The target was Lachesin-like, from Diprioninae.

Target sequence: MNSFHVYLVFLAVTLRTATLQDRPAITYISPKQIKAVGDAVSLSCVADNAVDIPVLWTKVAEHTLYISSGSALVVPDNRYSVATHRNATSLEFTLTISNLQLIDAGLYKCVLSIGPENRPSADVELNVRQPSQ

Starting minibinder sequence: SLEKLEKQLKEIIFSAIEEGMEEFGYSAKRVLKIVKIIMKIFLFKNGIPPEDKKKIFKRVLKKAKEFIKKVEEEIKKKKKKQ

Folding the sequences together gives this model.
């Protein structure tokens, strides 16, 4: 095998490695949260290689409640906010709900909307309880 | 920017259409109502100027209706194949 063939093989391997590193993925979701009425909660979702890919927060219900896309909100309730934090190739999307009510309890989904048939997701459960007497 | 916001709106809308029709079995009519509600809230909450709201609403609604028809046809094909 001469130097030219080794160079071509190295180039092909490098190109494959680069494309694999560009794949968007969810790498972290907050663990289950247990909070009291009146508290605040922050639910974090981290996505790698997703700078230009919408990350959605939704809540599972009879009808999916769409909460946000990126930092843009789709709920009228002012208790809900979303913040974005960037670390190198990672973006963290943090949904914060203040003054929690019992109705806020449920299953929340972080959805990475790569394309029509490519929407990986991660779930986090939020329990809200009456404070102890 | 408005272009980024419109892209984000489209992604929410397309996700809602696919999930509503494919996962929850919603009719095209029901999904369109949901889409319009989502669009109105988004345009209000994200600081879009009033003169741009109407234009963005019309553009995105047109695309949503086109996508609803596509998904509806795909569902019909799957039912006939079964």
């Amino acid at each position: 095998m001469n130097s030219f063939h080794v160079y071509l093989v190295f180039l092909a391997v490098t190109l494959r490695t680069a494309t694999l590193q560009d794949r968007p993925a969810i790498t972290y979701i907050s663990p289950k949260q247990i909070k009291a009425v009146g508290d605040a909660v922050s639910l974090s979702c981290v996505a790698d290689n997703a700078v230009d890919i919408p990350v959605l927060w939704t809540k599972v219900a009879e009808h999916t409640l769409y909460i946000s896309s990126g930092s843009a909100l789709v709920v009228p309730d002012n208790r809900y906010s979303v913040a974005t934090h960037r670390n190198a190739t990672s973006l963290e999307f943090t949904l914060t709900i203040s003054n929690l009510q019992l109705i806020d309890a449920g299953l929340y989904k972080c959805v990475l909307s790569i394309g029509p048939e490519n929407r990986p997701s991660a779930d986090v459960e939020l329990n809200v309880r009456q404070p102890s007497q | 920017s408005l272009e980024k916001l419109e892209k984000q709106l489209k992604e929410i809308i397309f996700s809602a259409i696919e999930e509503g029709m494919e996962e929850f079995g919603y009719s095209a009519k029901r999904v369109l109502k949901i889409v319009k509600i989502i669009m109105k809230i988004f345009l209000f909450k994200n600081g879009i100027p009033p003169e741009d709201k109407k234009k963005i609403f019309k553009r995105v609604l047109k695309k949503a209706k086109e996508f609803i028809k596509k998904v509806e046809e795909e569902i019909k094909k799957k039912k006939k194949k079964q």

All structures and binding effects described here were computed rather than measured.

## Mutant 1: positions 8, 16 and 18

The variant combining Gln8 to Leu, Ala16 to Tyr and Glu18 to Ala showed reduced predicted binding relative to the starting design. Neither sequence could be placed reliably on the target, so contacts could not explain the effect of these helix 1 swaps. The starting sequence remained the working design.

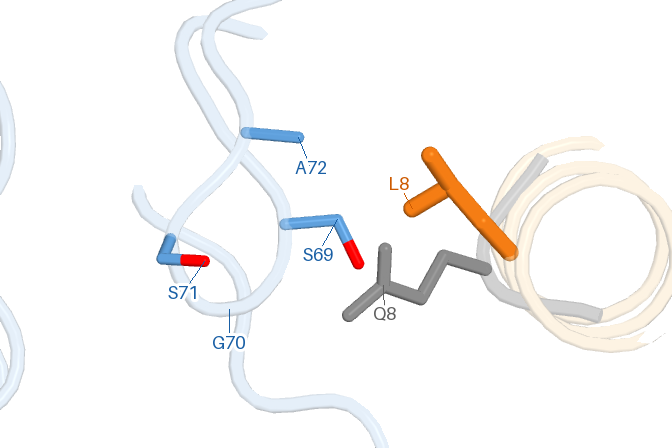
Gln8 to Leu, with the old side chain in gray, the new one in orange, and target residues Ser69, Gly70, Ser71 and Ala72 in blue. In every panel, a dashed line is a polar contact in that particular model; some don't hold up in repeat predictions, and the text doesn't count them.

## Mutant 2: positions 20, 41 and 45

With Gly20 to Glu, Ile41 to Asn and Lys45 to Arg engineered into it, the binder was predicted to be a far tighter partner. It now adopted a defined pose, in which Glu20 on helix 1 hydrogen-bonded to target Tyr66. On helix 2, Asn41 bonded to the backbone of target Val74, while Arg45 lay along the same target loop and bonded to the backbone of Val75, Asp77 and Tyr80.

Amide and guanidinium groups are well suited to exposed backbone, which may explain the gain, although no swap was tested alone. All three were carried forward.

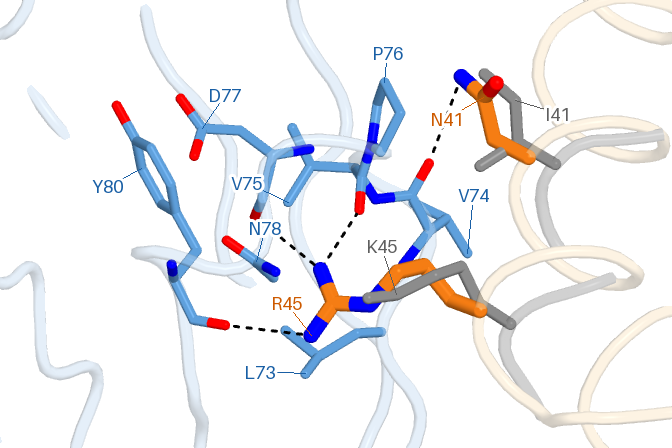
Lys45 to Arg and Ile41 to Asn, with target residues Leu73 through Asn78 and Tyr80.

## Mutant 3: positions 18, 19 and 42

The modelled interface after Glu18 to Asp, Glu19 to Ser and Phe42 to Ile was plausibly much less stable. In the working design, Glu18 had grazed the target loop around Pro116, Glu19 had rested against target Arg119, and Phe42 had covered target Ala72 and Val74. With all three side chains made smaller, no reliable pose remained, and the loss could not be assigned to any one swap.

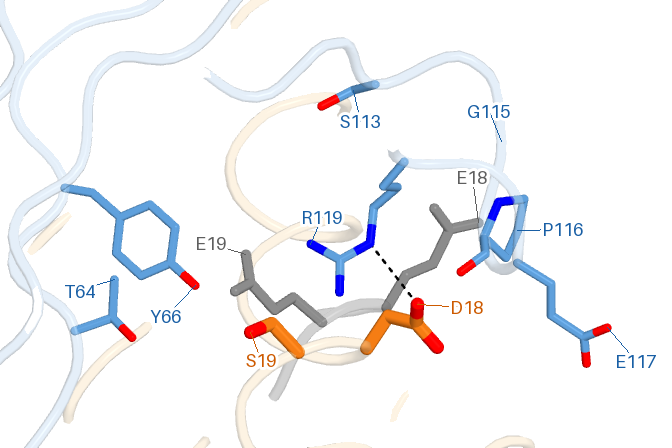
Glu18 to Asp and Glu19 to Ser, with target residues including Thr64, Tyr66, Pro116 and Arg119.

## Mutant 4: position 67

The Phe67 to Tyr variant showed greatly improved predicted binding. Phe67, on helix 3, had made no consistent contact, whereas the tyrosine just reached target Pro116. Binder Glu18 also gained packing against target Gly115 and Arg119, although Ile38, Asn41 and Phe42 on helix 2 lost contacts with target Val74. The added hydroxyl may have shifted how the binder sat, but these mixed changes did not readily explain so large a gain. Tyr67 joined the working design.

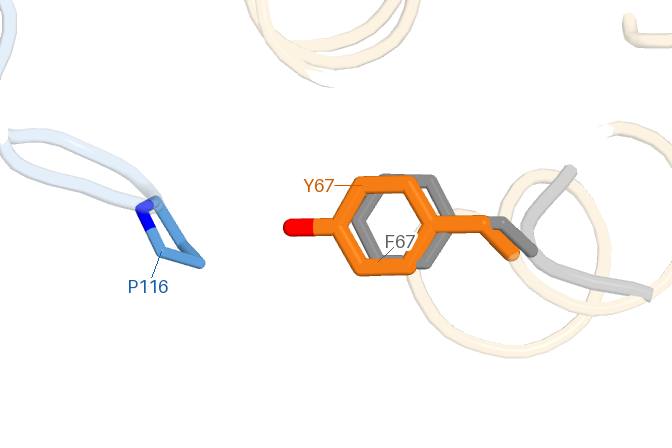
Phe67 to Tyr, with target Pro116.

## Mutant 5: positions 18, 19 and 78

Introducing Glu18 to Asp, Glu19 to His and Lys78 to Glu was predicted to make the binder a far looser partner. Position 18 lost its salt bridge with target Arg119, and position 78, on helix 3, lost its salt bridge with target Glu117. Binder Glu22 also stopped packing against that glutamate. A new hydrogen bond from His19 to target Thr64 apparently could not offset the broken charge pairs, and the swaps were discarded.

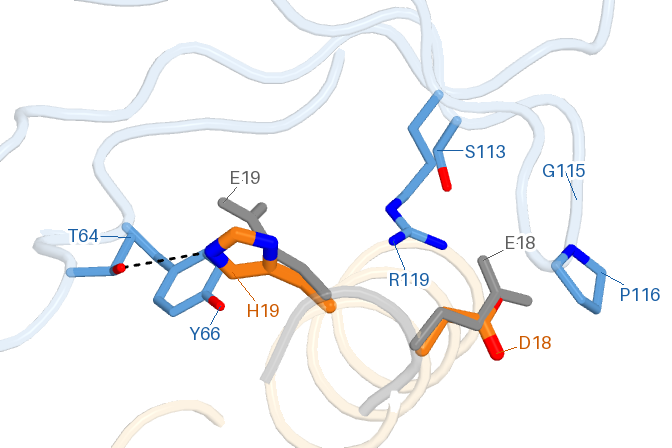
Glu18 to Asp and Glu19 to His, with target residues including Thr64, Tyr66 and Arg119.

## Mutant 6: position 18

After Glu18 to Asp alone, the computed interface was plausibly far less stable. The aspartate still touched target Pro116 and Arg119 but no longer formed the salt bridge. One helical turn away, binder Glu22 lost its own bridge to Arg119 and its contacts with target Glu117. Because the charge was unchanged, the likely cause was reach, aspartate being one methylene shorter. Glu18 was retained.

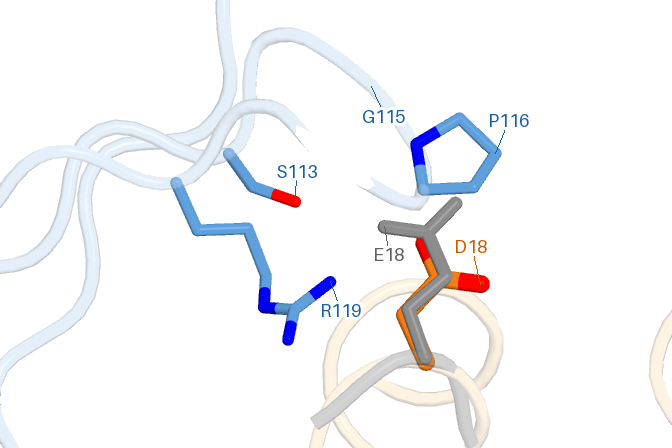
Glu18 to Asp, with target Ser113, Gly115, Pro116 and Arg119.

## Mutant 7: position 23

The Glu23 to Lys variant showed reduced binding in the prediction and was set aside. Glu23, on helix 1, had only brushed target Arg119, and the lysine found no lasting partner. Charges act beyond direct contact, so placing a positive group near that arginine may have been unfavorable.

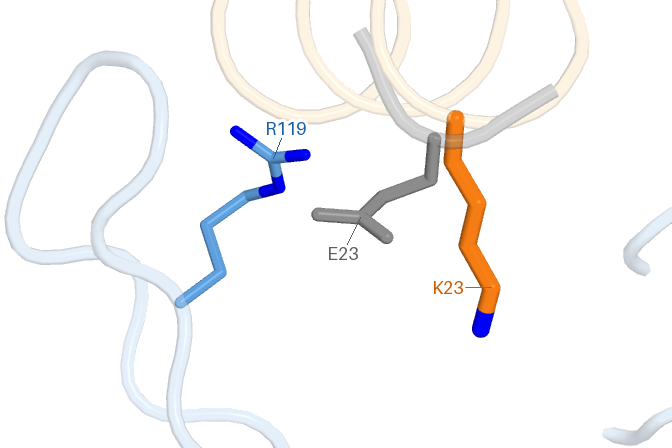
Glu23 to Lys, with target Arg119.

## Mutant 8: position 30

With Arg30 to Leu on helix 2, the target was expected to find the binder a much looser partner. The arginine had hydrogen-bonded to target His63, which the shorter, nonpolar leucine could not do. New packing of binder Tyr26 against His63, and of binder Glu20 against target Tyr66, seemed a poor substitute for that bond. The working design kept Arg30.

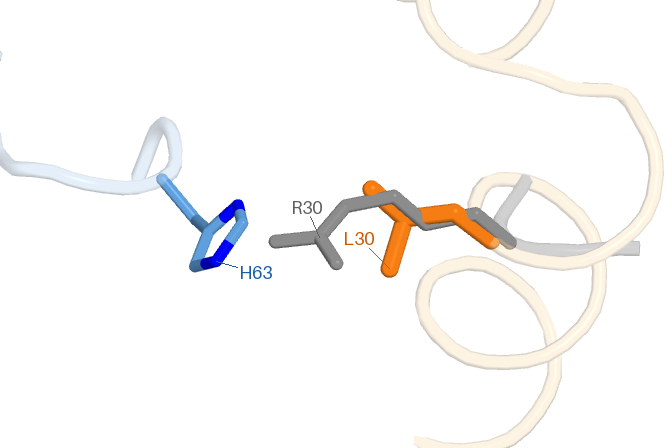
Arg30 to Leu, with target His63.

## Mutant 9: position 15

The predicted interface after Ser15 to Tyr was plausibly far more stable. The serine, on helix 1, had touched target Leu56 and hydrogen-bonded to target Ser113. Tyrosine gave up that bond but spread across the target's Leu56, Thr58, Tyr66, Val111 and Arg119, suggesting that its ring covered a largely nonpolar strand surface that serine had left open.

Further along the helix, Leu5 gained contact with target Ala72 and Gln8 with target Ser69, while Glu18 drew away from target Gly115 and Pro116. Tyr15 was carried forward.

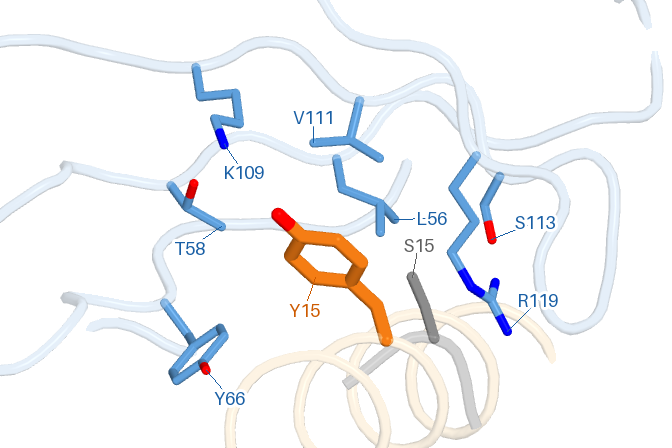
Ser15 to Tyr, with target residues including Leu56, Thr58, Tyr66, Val111 and Ser113.

## Mutant 10: position 5

The Leu5 to Val variant showed weaker computed binding and was not kept. Leucine had reached target Ala72 from near the start of helix 1, and valine appeared too short to do so. Binder Gln8 also lost contacts with target Gly70 and Ser71, as did Ile12 with target Ser68, consistent with a loosening of this end of the helix.

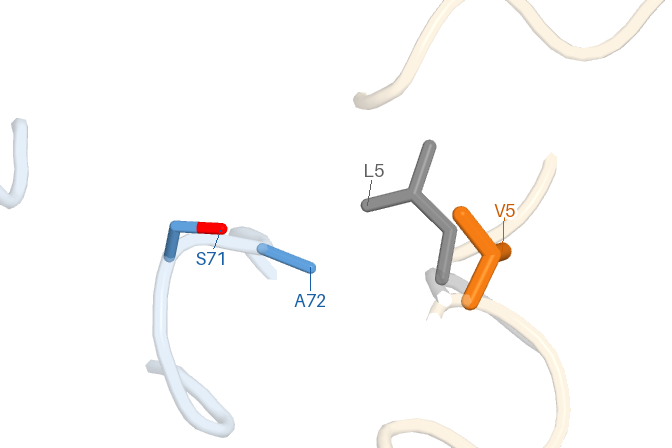
Leu5 to Val, with target Ser71 and Ala72.

## Mutant 11: position 15

With Tyr15 to Met, the binder was predicted to be an essentially unchanged partner. Methionine no longer met target Thr58 but preserved the packing against target Leu56, Tyr66, Val111 and Arg119. This suggested that hydrophobic bulk mattered more here than the ring or its hydroxyl. Tyr15 stayed in the working design.

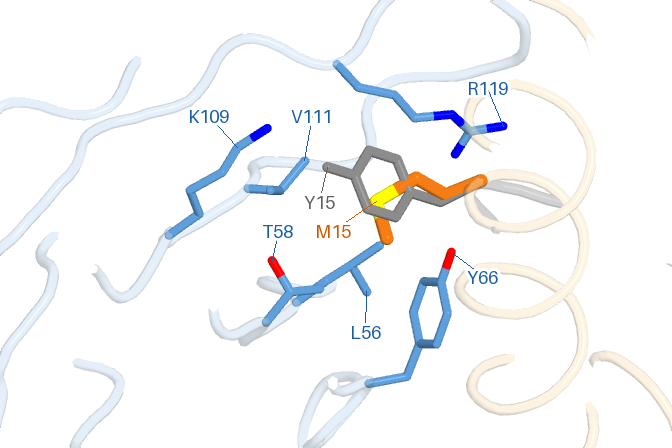
Tyr15 to Met, with target residues including Leu56, Thr58, Tyr66 and Val111.

## Mutant 12: positions 11, 30 and 42

After Glu11 to Gln, Arg30 to Ala and Phe42 to Met, the modelled interface was plausibly much less stable. The neutral Gln11 stayed against target Pro54 but lost the salt bridge to target Arg119 and the hydrogen bond to target Ser113. Ala30 gave up what was by then a marginal contact with target His63, while Met42 still covered target Ala72 and Val74. The lost charge pair was a reasonable explanation, but it was not isolated. None of the swaps was kept.

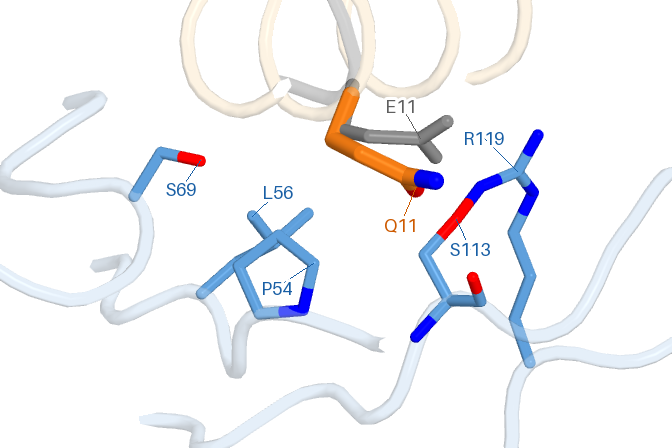
Glu11 to Gln, with target residues including Pro54, Ser113 and Arg119.

## Mutant 13: position 8

The Gln8 to Asn variant showed about the same predicted binding. Asparagine retained the packing and main-chain hydrogen bond with target Ser69, but lost the contact with target Gly70 and the bonds to target Ser71 and Ala72. Those bonds may have contributed little, perhaps because water could replace them. Gln8 was left in place.

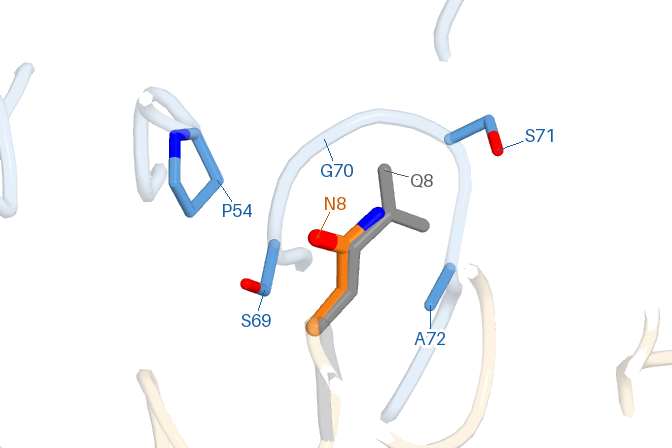
Gln8 to Asn, with target Pro54 and Ser69 through Ala72.

## Mutant 14: position 12

Engineering Ile12 to Leu into helix 1 was expected to leave the binder about as tight a partner as before. Both isomers lay against target Leu56, Tyr66 and Val74, and only isoleucine also met target Ser68 and Ser69. The shared hydrophobic contacts therefore seemed to be the more important ones. The working design kept Ile12.

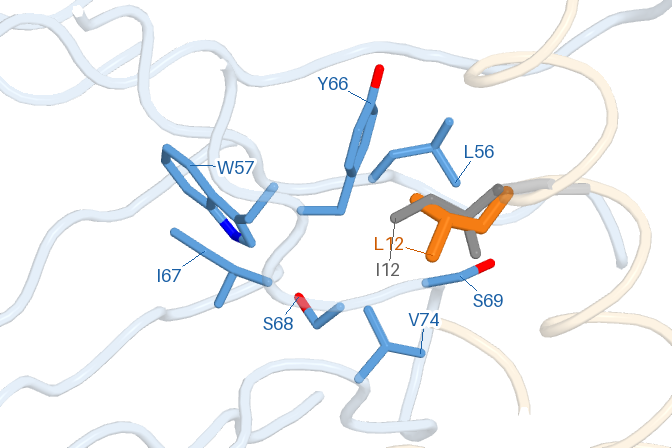
Ile12 to Leu, with target residues including Leu56, Tyr66, Ser68, Ser69 and Val74.

## Mutant 15: position 15

The computed interface after Tyr15 to Gly was plausibly far less stable, and the swap was rejected. Without the side chain that had covered target Leu56, Tyr66, Val111 and their neighbors, the binder could no longer be placed with confidence. Glycine probably left that surface bare, and its flexibility may also have weakened helix 1.

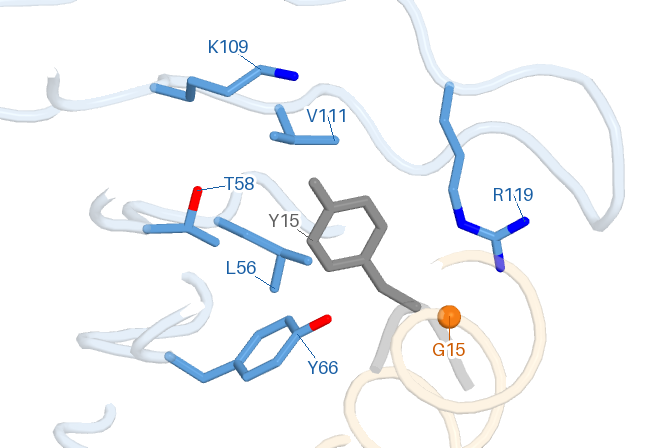
Tyr15 to Gly, with target residues including Leu56, Tyr66, Val111 and Arg119.

## Mutant 16: positions 9, 41 and 42

The variant carrying Leu9 to Ile, Asn41 to Asp and Phe42 to Tyr showed sharply reduced predicted binding. Position 9 lost faint contacts with target Ser69 and Val74, while Tyr42 packed much as phenylalanine had. Asp41 lost the hydrogen bond to the backbone of target Val74, possibly because a carboxylate cannot donate one as an amide can. Binder Leu5 and Gln8 also lost contacts. The swaps' contributions could not be separated, and all were discarded.

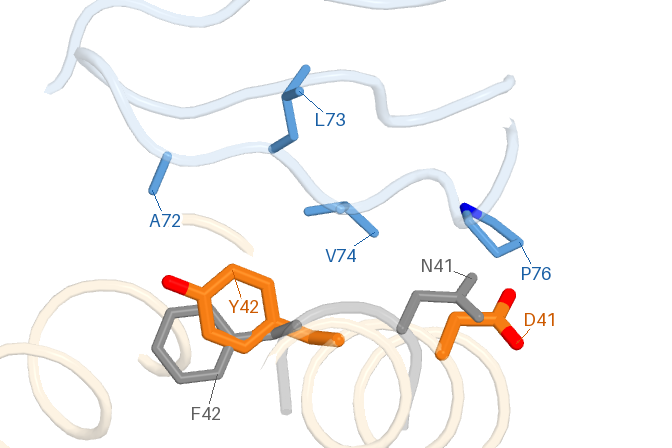
Asn41 to Asp and Phe42 to Tyr, with target Ala72, Leu73, Val74 and Pro76.

## The final design and the target's preferences

The best design overall was mutant 9, which combined Ser15 to Tyr, Gly20 to Glu, Ile41 to Asn, Lys45 to Arg and Phe67 to Tyr. It had a confidently modelled interface and was predicted to bind far better than the starting design.

Final sequence: SLEKLEKQLKEIIFYAIEEEMEEFGYSAKRVLKIVKIIMKNFLFRNGIPPEDKKKIFKRVLKKAKEYIKKVEEEIKKKKKKQ

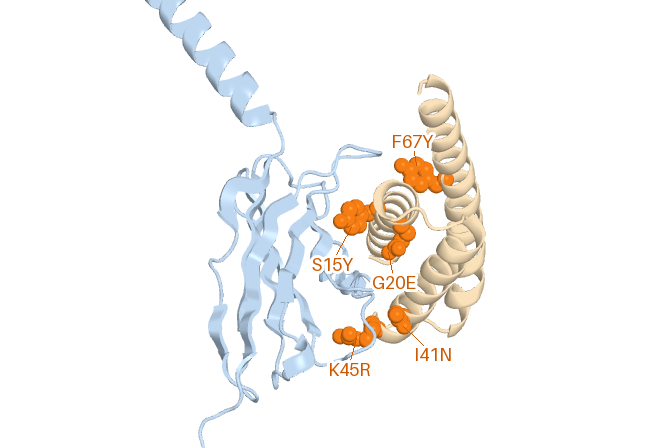
The final complex, with the target in pale blue, the binder in pale orange, and side chains that differ from the start as orange spheres.

The predictions favored a binder whose helix 1 laid hydrophobic bulk over target Leu56 and Tyr66, with Tyr or Met at position 15 and Ile or Leu at 12. Around this center they favored Leu at 5, accepted Gln or Asn at 8, and placed glutamates at 11 and 18 against target Arg119, the evidence being firmest for Glu18. Arg30 near target His63 and Tyr67 near target Pro116 were each supported by a single swap. Glu20, Asn41 and Arg45 were supported as a group, supplying hydrogen bonds to target Tyr66 and to the target backbone between Val74 and Tyr80.

The predictions argued against small residues at binder position 15, shorter side chains at 5 and 18, lysine at 23 and leucine at 30. Neutralizing Glu11, making position 41 or 78 acidic, and replacing Phe42 also warranted caution, although each fared poorly only in combination with other swaps and was never tested alone.